The target was a DeoR family transcriptional regulator from Oscillospiraceae.

Target sequence: MGPSERRQAIWEYLCSARFDTTKHLADRFGVCERTIRSDLLALACTYPIETSFGPYGGIRVSNWYHPK

Starting antibody Fv, VH and then VL, each chain numbered sequentially from its first residue: VH: QVQLQQSGAELARPGASVKLSCKATGYTFTDYPIQWVKQRPGQGMEWIGAIDPDDGDIRYTQKFKGKATLTADKSSSTAFMQLRSLASEDSAVYYCARVYIGAGTIEFDYWGQGTTLTVSS VL: QAVVTQESALTTSPGETVTLTCRSSTGAITENNFANWVQEKPDHLFTGLIGGTSKRIPGVPARFSGSLIGDKAALTITGAQTEDEAIYFCALVYGDYSVFGGGTKLTVL

Everything below is computed: a structure prediction model supplied the poses and judged each outcome, and no assay was run.

Step 1 was the VH mutation D54H. Bearing the D54H substitution, the binder was predicted to bind the target with about unchanged strength. Asp54 sits in CDR-H2, where its negative side chain had formed a salt bridge with the target's Lys23. His54 gave that up and made a hydrogen bond to the target's Glu33 instead. One polar contact replaced another, which may be why the prediction hardly moved. D54H was not kept, and the starting design remained the working design.

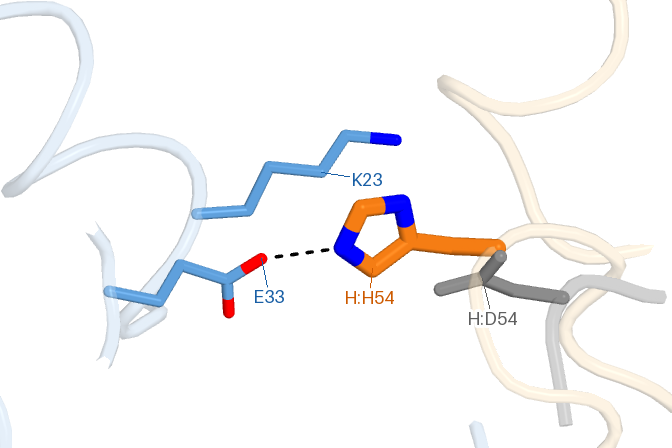
Close-up of VH D54H, with the old side chain in gray, the new one in orange and target residues Lys23 and Glu33 in blue. Only one of the repeated predictions is pictured each time, with dashes for its possible hydrogen bonds; the text counts only contacts that most of the models share.

Step 2 was the VL mutation N32D. With N32D, the binder was expected to bind more tightly, by a plain margin. Residue 32 lies in CDR-L1. Asn32 had hydrogen-bonded to the target's Asn63 and packed against it; Asp32 kept the hydrogen bond but not the packing. Elsewhere, VL Ser98 gained a hydrogen bond to the target's Tyr56, while VH Ala50 lost its contact with that same tyrosine. The contacts don't fully explain the gain. The new negative charge may suit a region that includes the target's positive Arg60, although no direct contact with Arg60 appeared. N32D was carried forward into the working design.

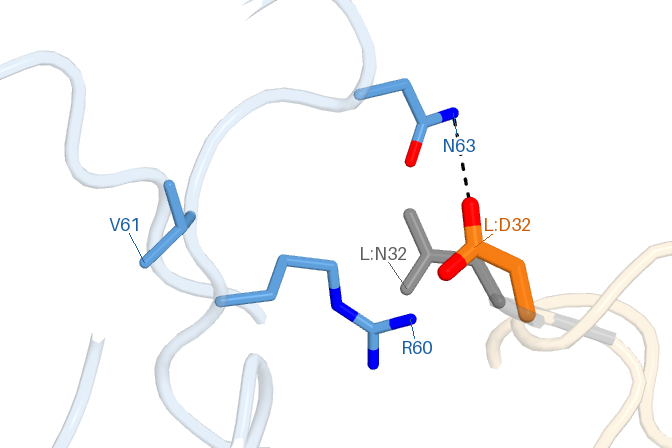
Close-up of VL N32D, with target residues Arg60, Val61 and Asn63.

Step 3 was the VH mutation A50D. What the A50D variant did to predicted binding, relative to the working design, was reduce it by a large margin. Ala50, in CDR-H2, had rested against the target's Pro55. Asp50 still touched Pro55 and added both packing and a hydrogen bond to Tyr56. Around it, though, VH Gln35 and VH Trp47 each lost a hydrogen bond to Tyr56, and Trp47 lost its packing there too. VH Pro33 and Arg59 picked up contact with Tyr56, and VH Asp57 with Pro55. A likely reason for the predicted loss is that a charged side chain suits this proline and tyrosine surface poorly. A50D was dropped.

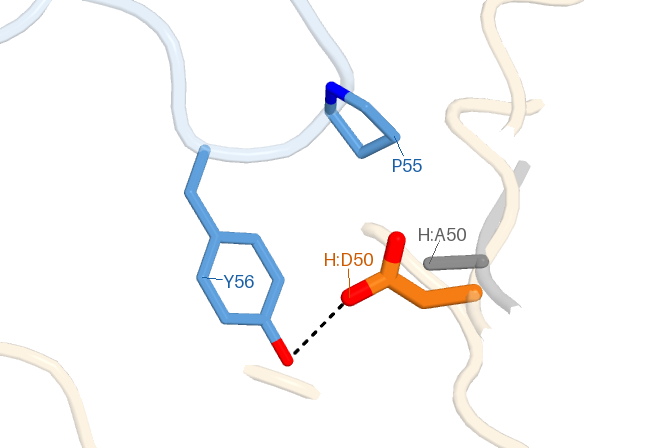
Close-up of VH A50D, with target residues Pro55 and Tyr56.

Step 4 was the VL mutation D32G, at the position changed in step 2. Tried D32G; binding to the target dropped, per the model, by a plain amount. Asp32 had held a hydrogen bond to the target's Asn63. Gly32, with no side chain, made no lasting contact with the target. The hydrogen bond from VL Ser98 to Tyr56 disappeared as well. VH Asp54 also no longer sat close to the target's like-charged Glu33, a change that might have been expected to help. The simplest inference is that position 32 needs a side chain able to make polar contact. The working design kept Asp32.

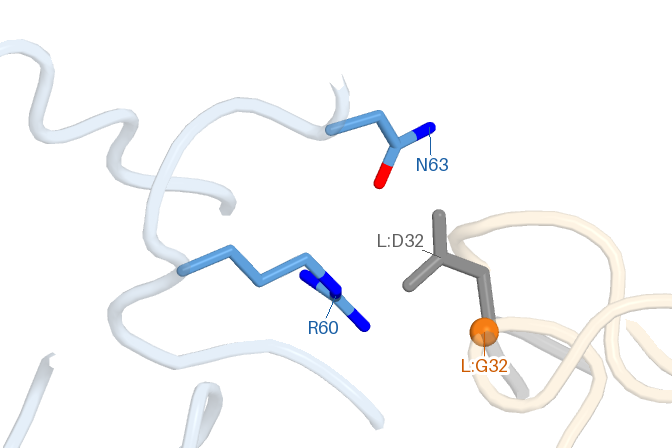
Close-up of VL D32G, with target residues Arg60 and Asn63.

Step 5 was the VL mutation F34V. Bearing the F34V substitution, the binder was predicted to bind the target less strongly, again by a plain amount. Phe34, also in CDR-L1, had packed against the target's Phe19. The smaller Val34 found no steady contact, and VH Ile106 lost its own packing on Phe19. VH Tyr100 gained contact with the target's His24, which did not make up the difference in the prediction. Valine is hydrophobic too, so the loss probably reflects its smaller size and its lack of an aromatic ring. Phe34 stayed.

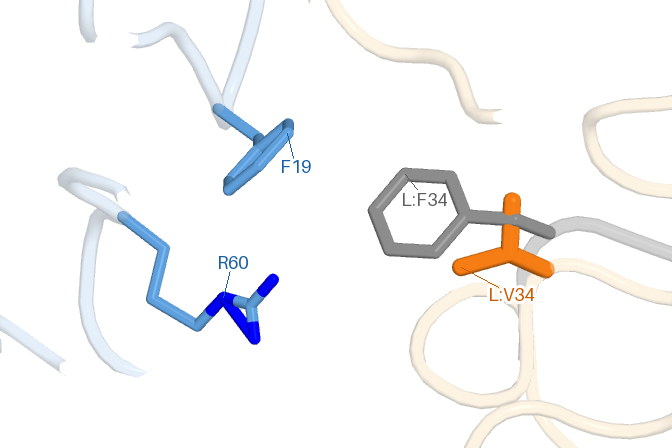
Close-up of VL F34V, with target residues Phe19 and Arg60.

Step 6 was the VL mutation S98T. With S98T, the binder was expected to bind about as tightly as before. Ser98, in CDR-L3, had hydrogen-bonded to the target's Tyr56, and Thr98 did the same. Both side chains carry a hydroxyl group, which probably accounts for the similar result. The working design was left as it was, with Ser98.

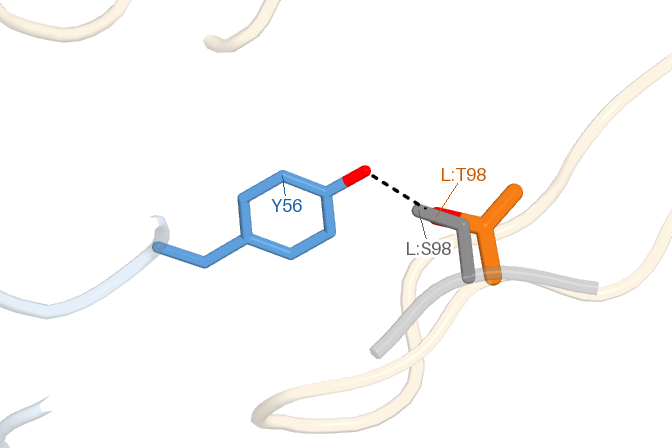
Close-up of VL S98T, with target residue Tyr56.

Step 7 was the VH mutation I58S. What the I58S variant did to predicted binding, relative to the working design, was essentially nothing. Ile58 lies in CDR-H2 and had only marginal contact with the target's Pro55; Ser58 was equally marginal. Two neighbors did shift: the backbone of VH Thr30 lost a hydrogen bond to Lys23, and VH Asp57 lost its packing on Gly54. With so little contact at position 58 itself, its side chain probably matters little to the interface. Ile58 was retained.

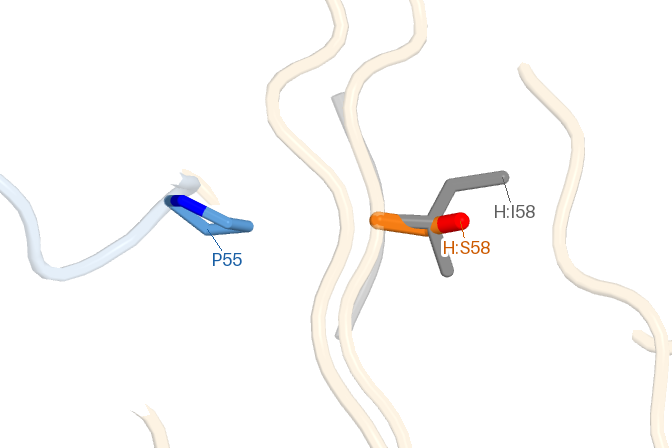
Close-up of VH I58S, with target residue Pro55.

Step 8 combined two mutations, VH A103G and VL Y97H. Tried the pair; binding to the target rose, per the model, by a plain amount. Ala103, in CDR-H3, had made a backbone hydrogen bond to the target's Asp20 and packed against His24. Gly103 kept the backbone bond and lost the packing. In CDR-L3, Tyr97 had grazed the target's Tyr56, and His97 did no more than that. These contacts don't explain the improvement, and because the mutations came together, neither can be credited alone. Both were carried forward into the working design.

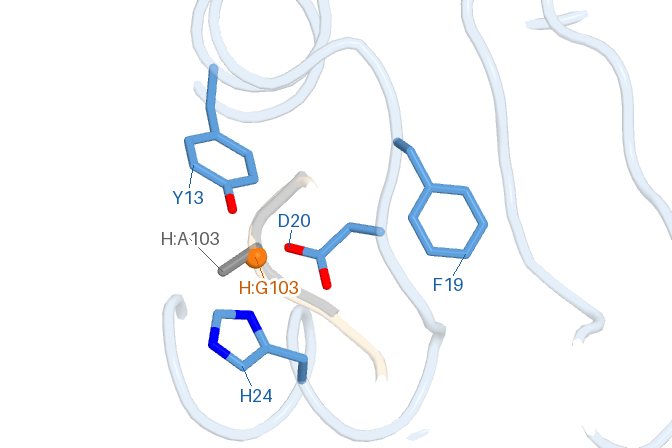
Close-up of VH A103G, with target residues Tyr13, Phe19, Asp20 and His24.

Step 9 was the VL mutation F34Y. Bearing the F34Y substitution, the binder was predicted to bind the target with about the same strength. Tyr34 packed against the target's Phe19 just as Phe34 had, and it added a hydrogen bond to Arg60. Keeping the aromatic ring probably preserved the main contact, while the extra bond brought no clear predicted gain. Phe34 stayed in the working design.

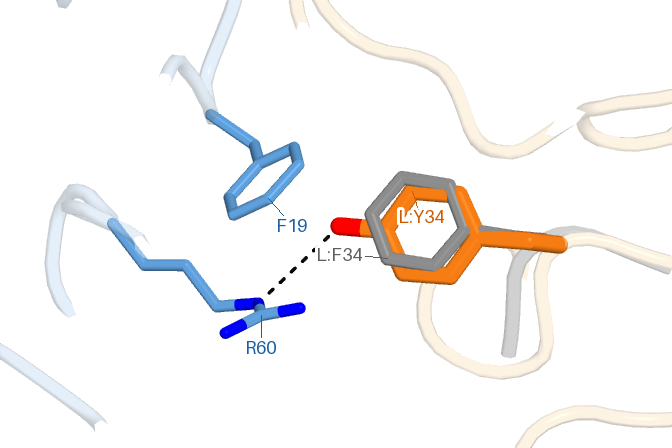
Close-up of VL F34Y, with target residues Phe19 and Arg60.

Step 10 was the VH mutation D31R. With D31R, the binder was expected to bind more tightly, by a plain margin. Asp31, in CDR-H1, had made only slight contact with the target's Lys23. Arg31 packed along Lys23 and formed a salt bridge with the target's Asp27. In exchange, the backbone of VH Thr30 lost its hydrogen bond to Lys23, and VH Asp52 lost its packing on Pro55. The likely benefit was a positive charge placed where it could pair with an acidic target residue. D31R was carried forward into the working design.

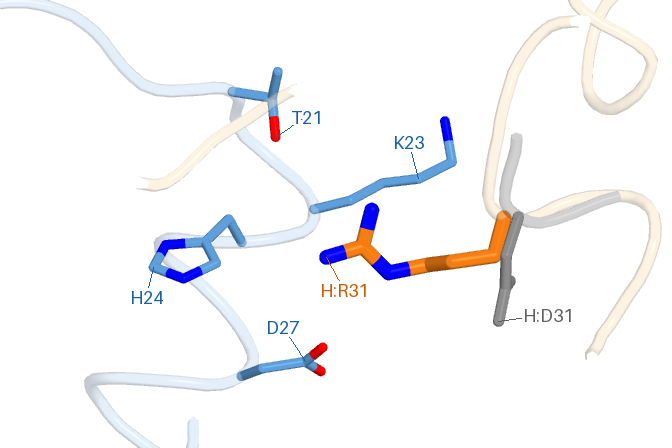
Close-up of VH D31R, with target residues Thr21, Lys23, His24 and Asp27.

Step 11 combined VH I106K and VL F34W. What the double variant did to predicted binding, relative to the working design, was next to nothing. Ile106, in CDR-H3, had packed against the target's Phe19. Lys106 still did, and its side chain added a hydrogen bond to the backbone of Tyr56. Trp34 kept the packing on Phe19 that Phe34 had provided. VH Asp52 regained contact with Pro55, and VL Asp32 formed a salt bridge with Arg60. Retained packing on Phe19 may explain the level result, but the two mutations could also have offset each other. Neither was kept.

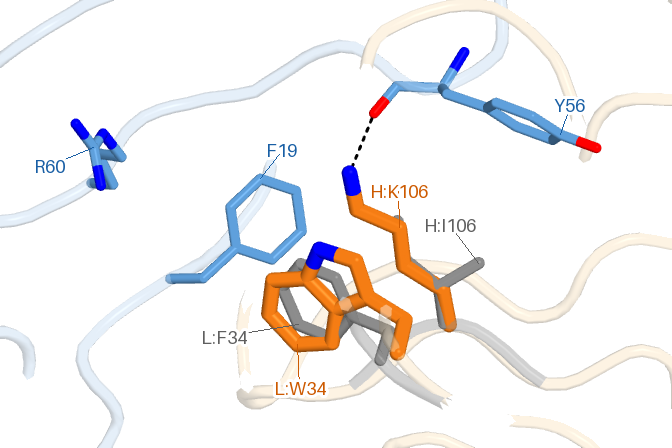
Close-up of VH I106K and VL F34W, with target residues Phe19, Tyr56 and Arg60.

Step 12 was the VH mutation V99S. Tried V99S; binding to the target dropped sharply, per the model. Val99, in CDR-H3, had packed against the target's Tyr56. For Ser99 the model did not settle on a reliable placement, so its new contacts can't be read. Serine is smaller and more polar than valine, and probably a poorer partner for the tyrosine. Val99 stayed.

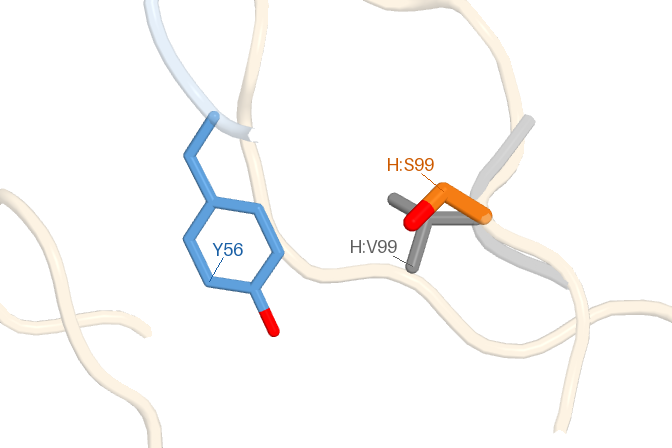
Close-up of VH V99S, the variant laid onto the earlier design's pose, with target residue Tyr56.

Step 13 was the VH mutation V99R, at the same position. Bearing the V99R substitution, the binder was predicted to bind the target far less strongly. Again no trustworthy pose came back, so what Arg99 would touch is unknown. Arginine is longer than valine and charged. Since the small serine had fared just as badly, size alone is unlikely to be the issue; what both replacements lacked was valine's hydrophobic character. Val99 was kept once more.

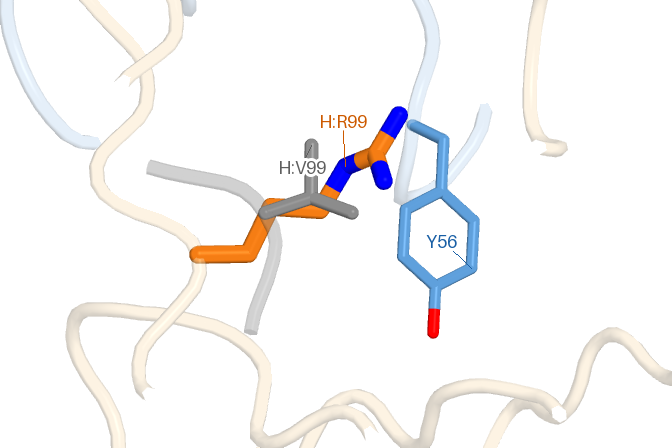
Close-up of VH V99R, with target residue Tyr56.

Step 14 was the VH mutation G104L. With G104L, the binder was expected to bind much less tightly. Gly104, in CDR-H3, had joined its backbone to that of the target's Phe19 through a hydrogen bond. The model offered no dependable pose for Leu104, so the fate of that bond is unclear. A bulky side chain where there had been none may simply not fit so close to the target. The working design kept Gly104.

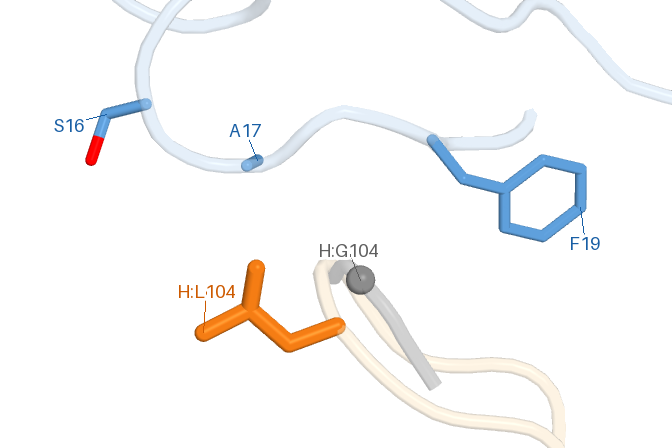
Close-up of VH G104L, with target residues Ser16, Ala17 and Phe19.

Step 15 was the VL mutation F34Q. What the F34Q variant did to predicted binding, relative to the working design, was reduce it by a large margin. Phe34 had packed against the target's Phe19; Gln34 held no steady contact. VH Phe108 and VL Ser98 both lost packing on Tyr56, while VH Asp52 gained contact with Pro55. Glutamine is polar and has no aromatic ring, so it is probably a poor partner for Phe19. Phe34 remained.

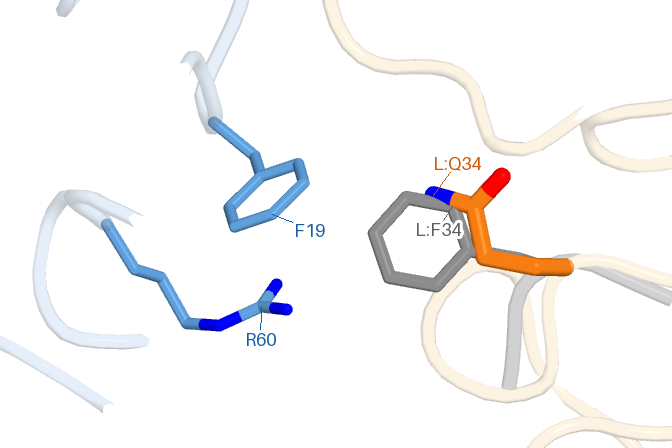
Close-up of VL F34Q, with target residues Phe19 and Arg60.

Step 16 combined two VL mutations, D32R and H97Y, the second restoring the starting residue. Tried the pair; binding to the target dropped, per the model, by a plain amount. In the working design Asp32 had only light contact with the target's Asn63. Arg32 made far more: a salt bridge with Glu50, packing on Arg60 and Asn63, and a hydrogen bond to Asn63. It also brought its positive charge close to that of Arg60, a plausible penalty. Tyr97 grazed Tyr56 much as His97 had, VL Ser98 lost its packing there, and VH Asp52 gained contact with Pro55. The predicted loss can't be assigned to either mutation alone. Both were dropped.

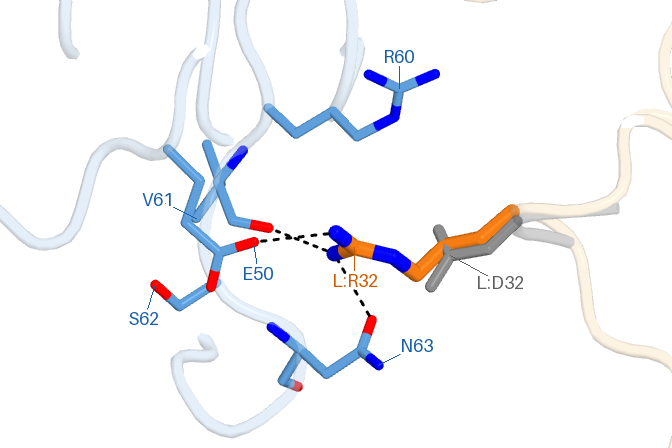
Close-up of VL D32R, with target residues Glu50, Arg60, Val61, Ser62 and Asn63.

Step 17 was the VH mutation I106P. Bearing the I106P substitution, the binder was predicted to bind the target far less strongly. Ile106 had packed against the target's Phe19, but the model reached no confident placement for Pro106. Proline restricts the backbone, which may have disturbed the CDR-H3 loop. Ile106 stayed.

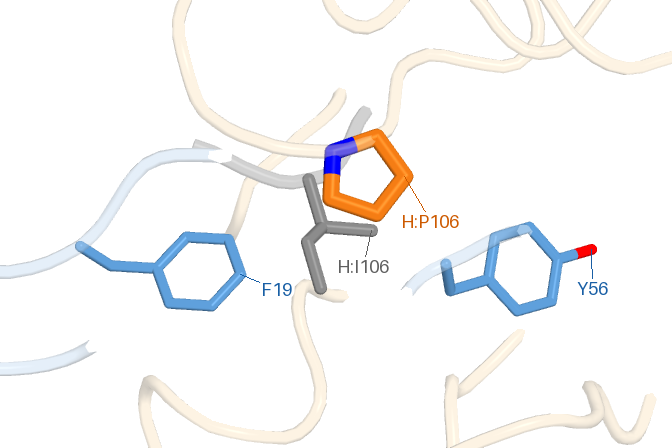
Close-up of VH I106P, with target residues Phe19 and Tyr56.

The best design overall was therefore the working design left by step 10, carrying D31R and A103G in VH and N32D and Y97H in VL. It was predicted to bind far more strongly than the starting design.

Best design, VH and then VL: VH: QVQLQQSGAELARPGASVKLSCKATGYTFTRYPIQWVKQRPGQGMEWIGAIDPDDGDIRYTQKFKGKATLTADKSSSTAFMQLRSLASEDSAVYYCARVYIGGGTIEFDYWGQGTTLTVSS VL: QAVVTQESALTTSPGETVTLTCRSSTGAITEDNFANWVQEKPDHLFTGLIGGTSKRIPGVPARFSGSLIGDKAALTITGAQTEDEAIYFCALVYGDHSVFGGGTKLTVL

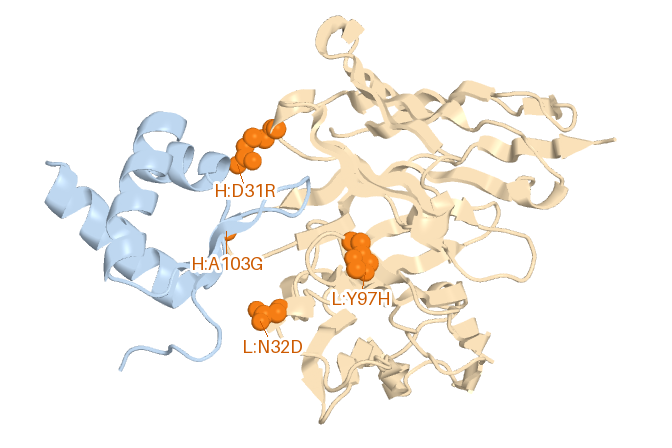
The whole final complex, with the target in pale blue, the binder in pale orange and the side chains that differ from the start as orange spheres.

Taken together, the predictions favor a binder that closes around two aromatic target residues, Phe19 and Tyr56. For Phe19, they favor an aromatic side chain at VL position 34: Phe and Tyr scored alike, Trp was tolerated alongside I106K, and Val and Gln were predicted to weaken binding. VH Ile106 also packs there. Lys was tolerated at that position in the same pair, whereas Pro is best avoided. VH Gly104 is best left without a side chain.

For Tyr56, the predictions favor a hydrophobic Val at VH position 99, not Ser or Arg, and a small uncharged Ala at VH position 50, not Asp. A hydroxyl at VL position 98, from Ser or Thr, serves equally well.

Charge matters at the edges. Arg at VH position 31 is favored beside the target's Asp27. Asp at VL position 32 is favored over Asn and Gly, and probably over Arg, though Arg was tried only together with H97Y. VH positions 54 and 58 looked more forgiving in the single changes tried. The benefit of Gly103 in VH and His97 in VL remains a shared one, with its source unresolved.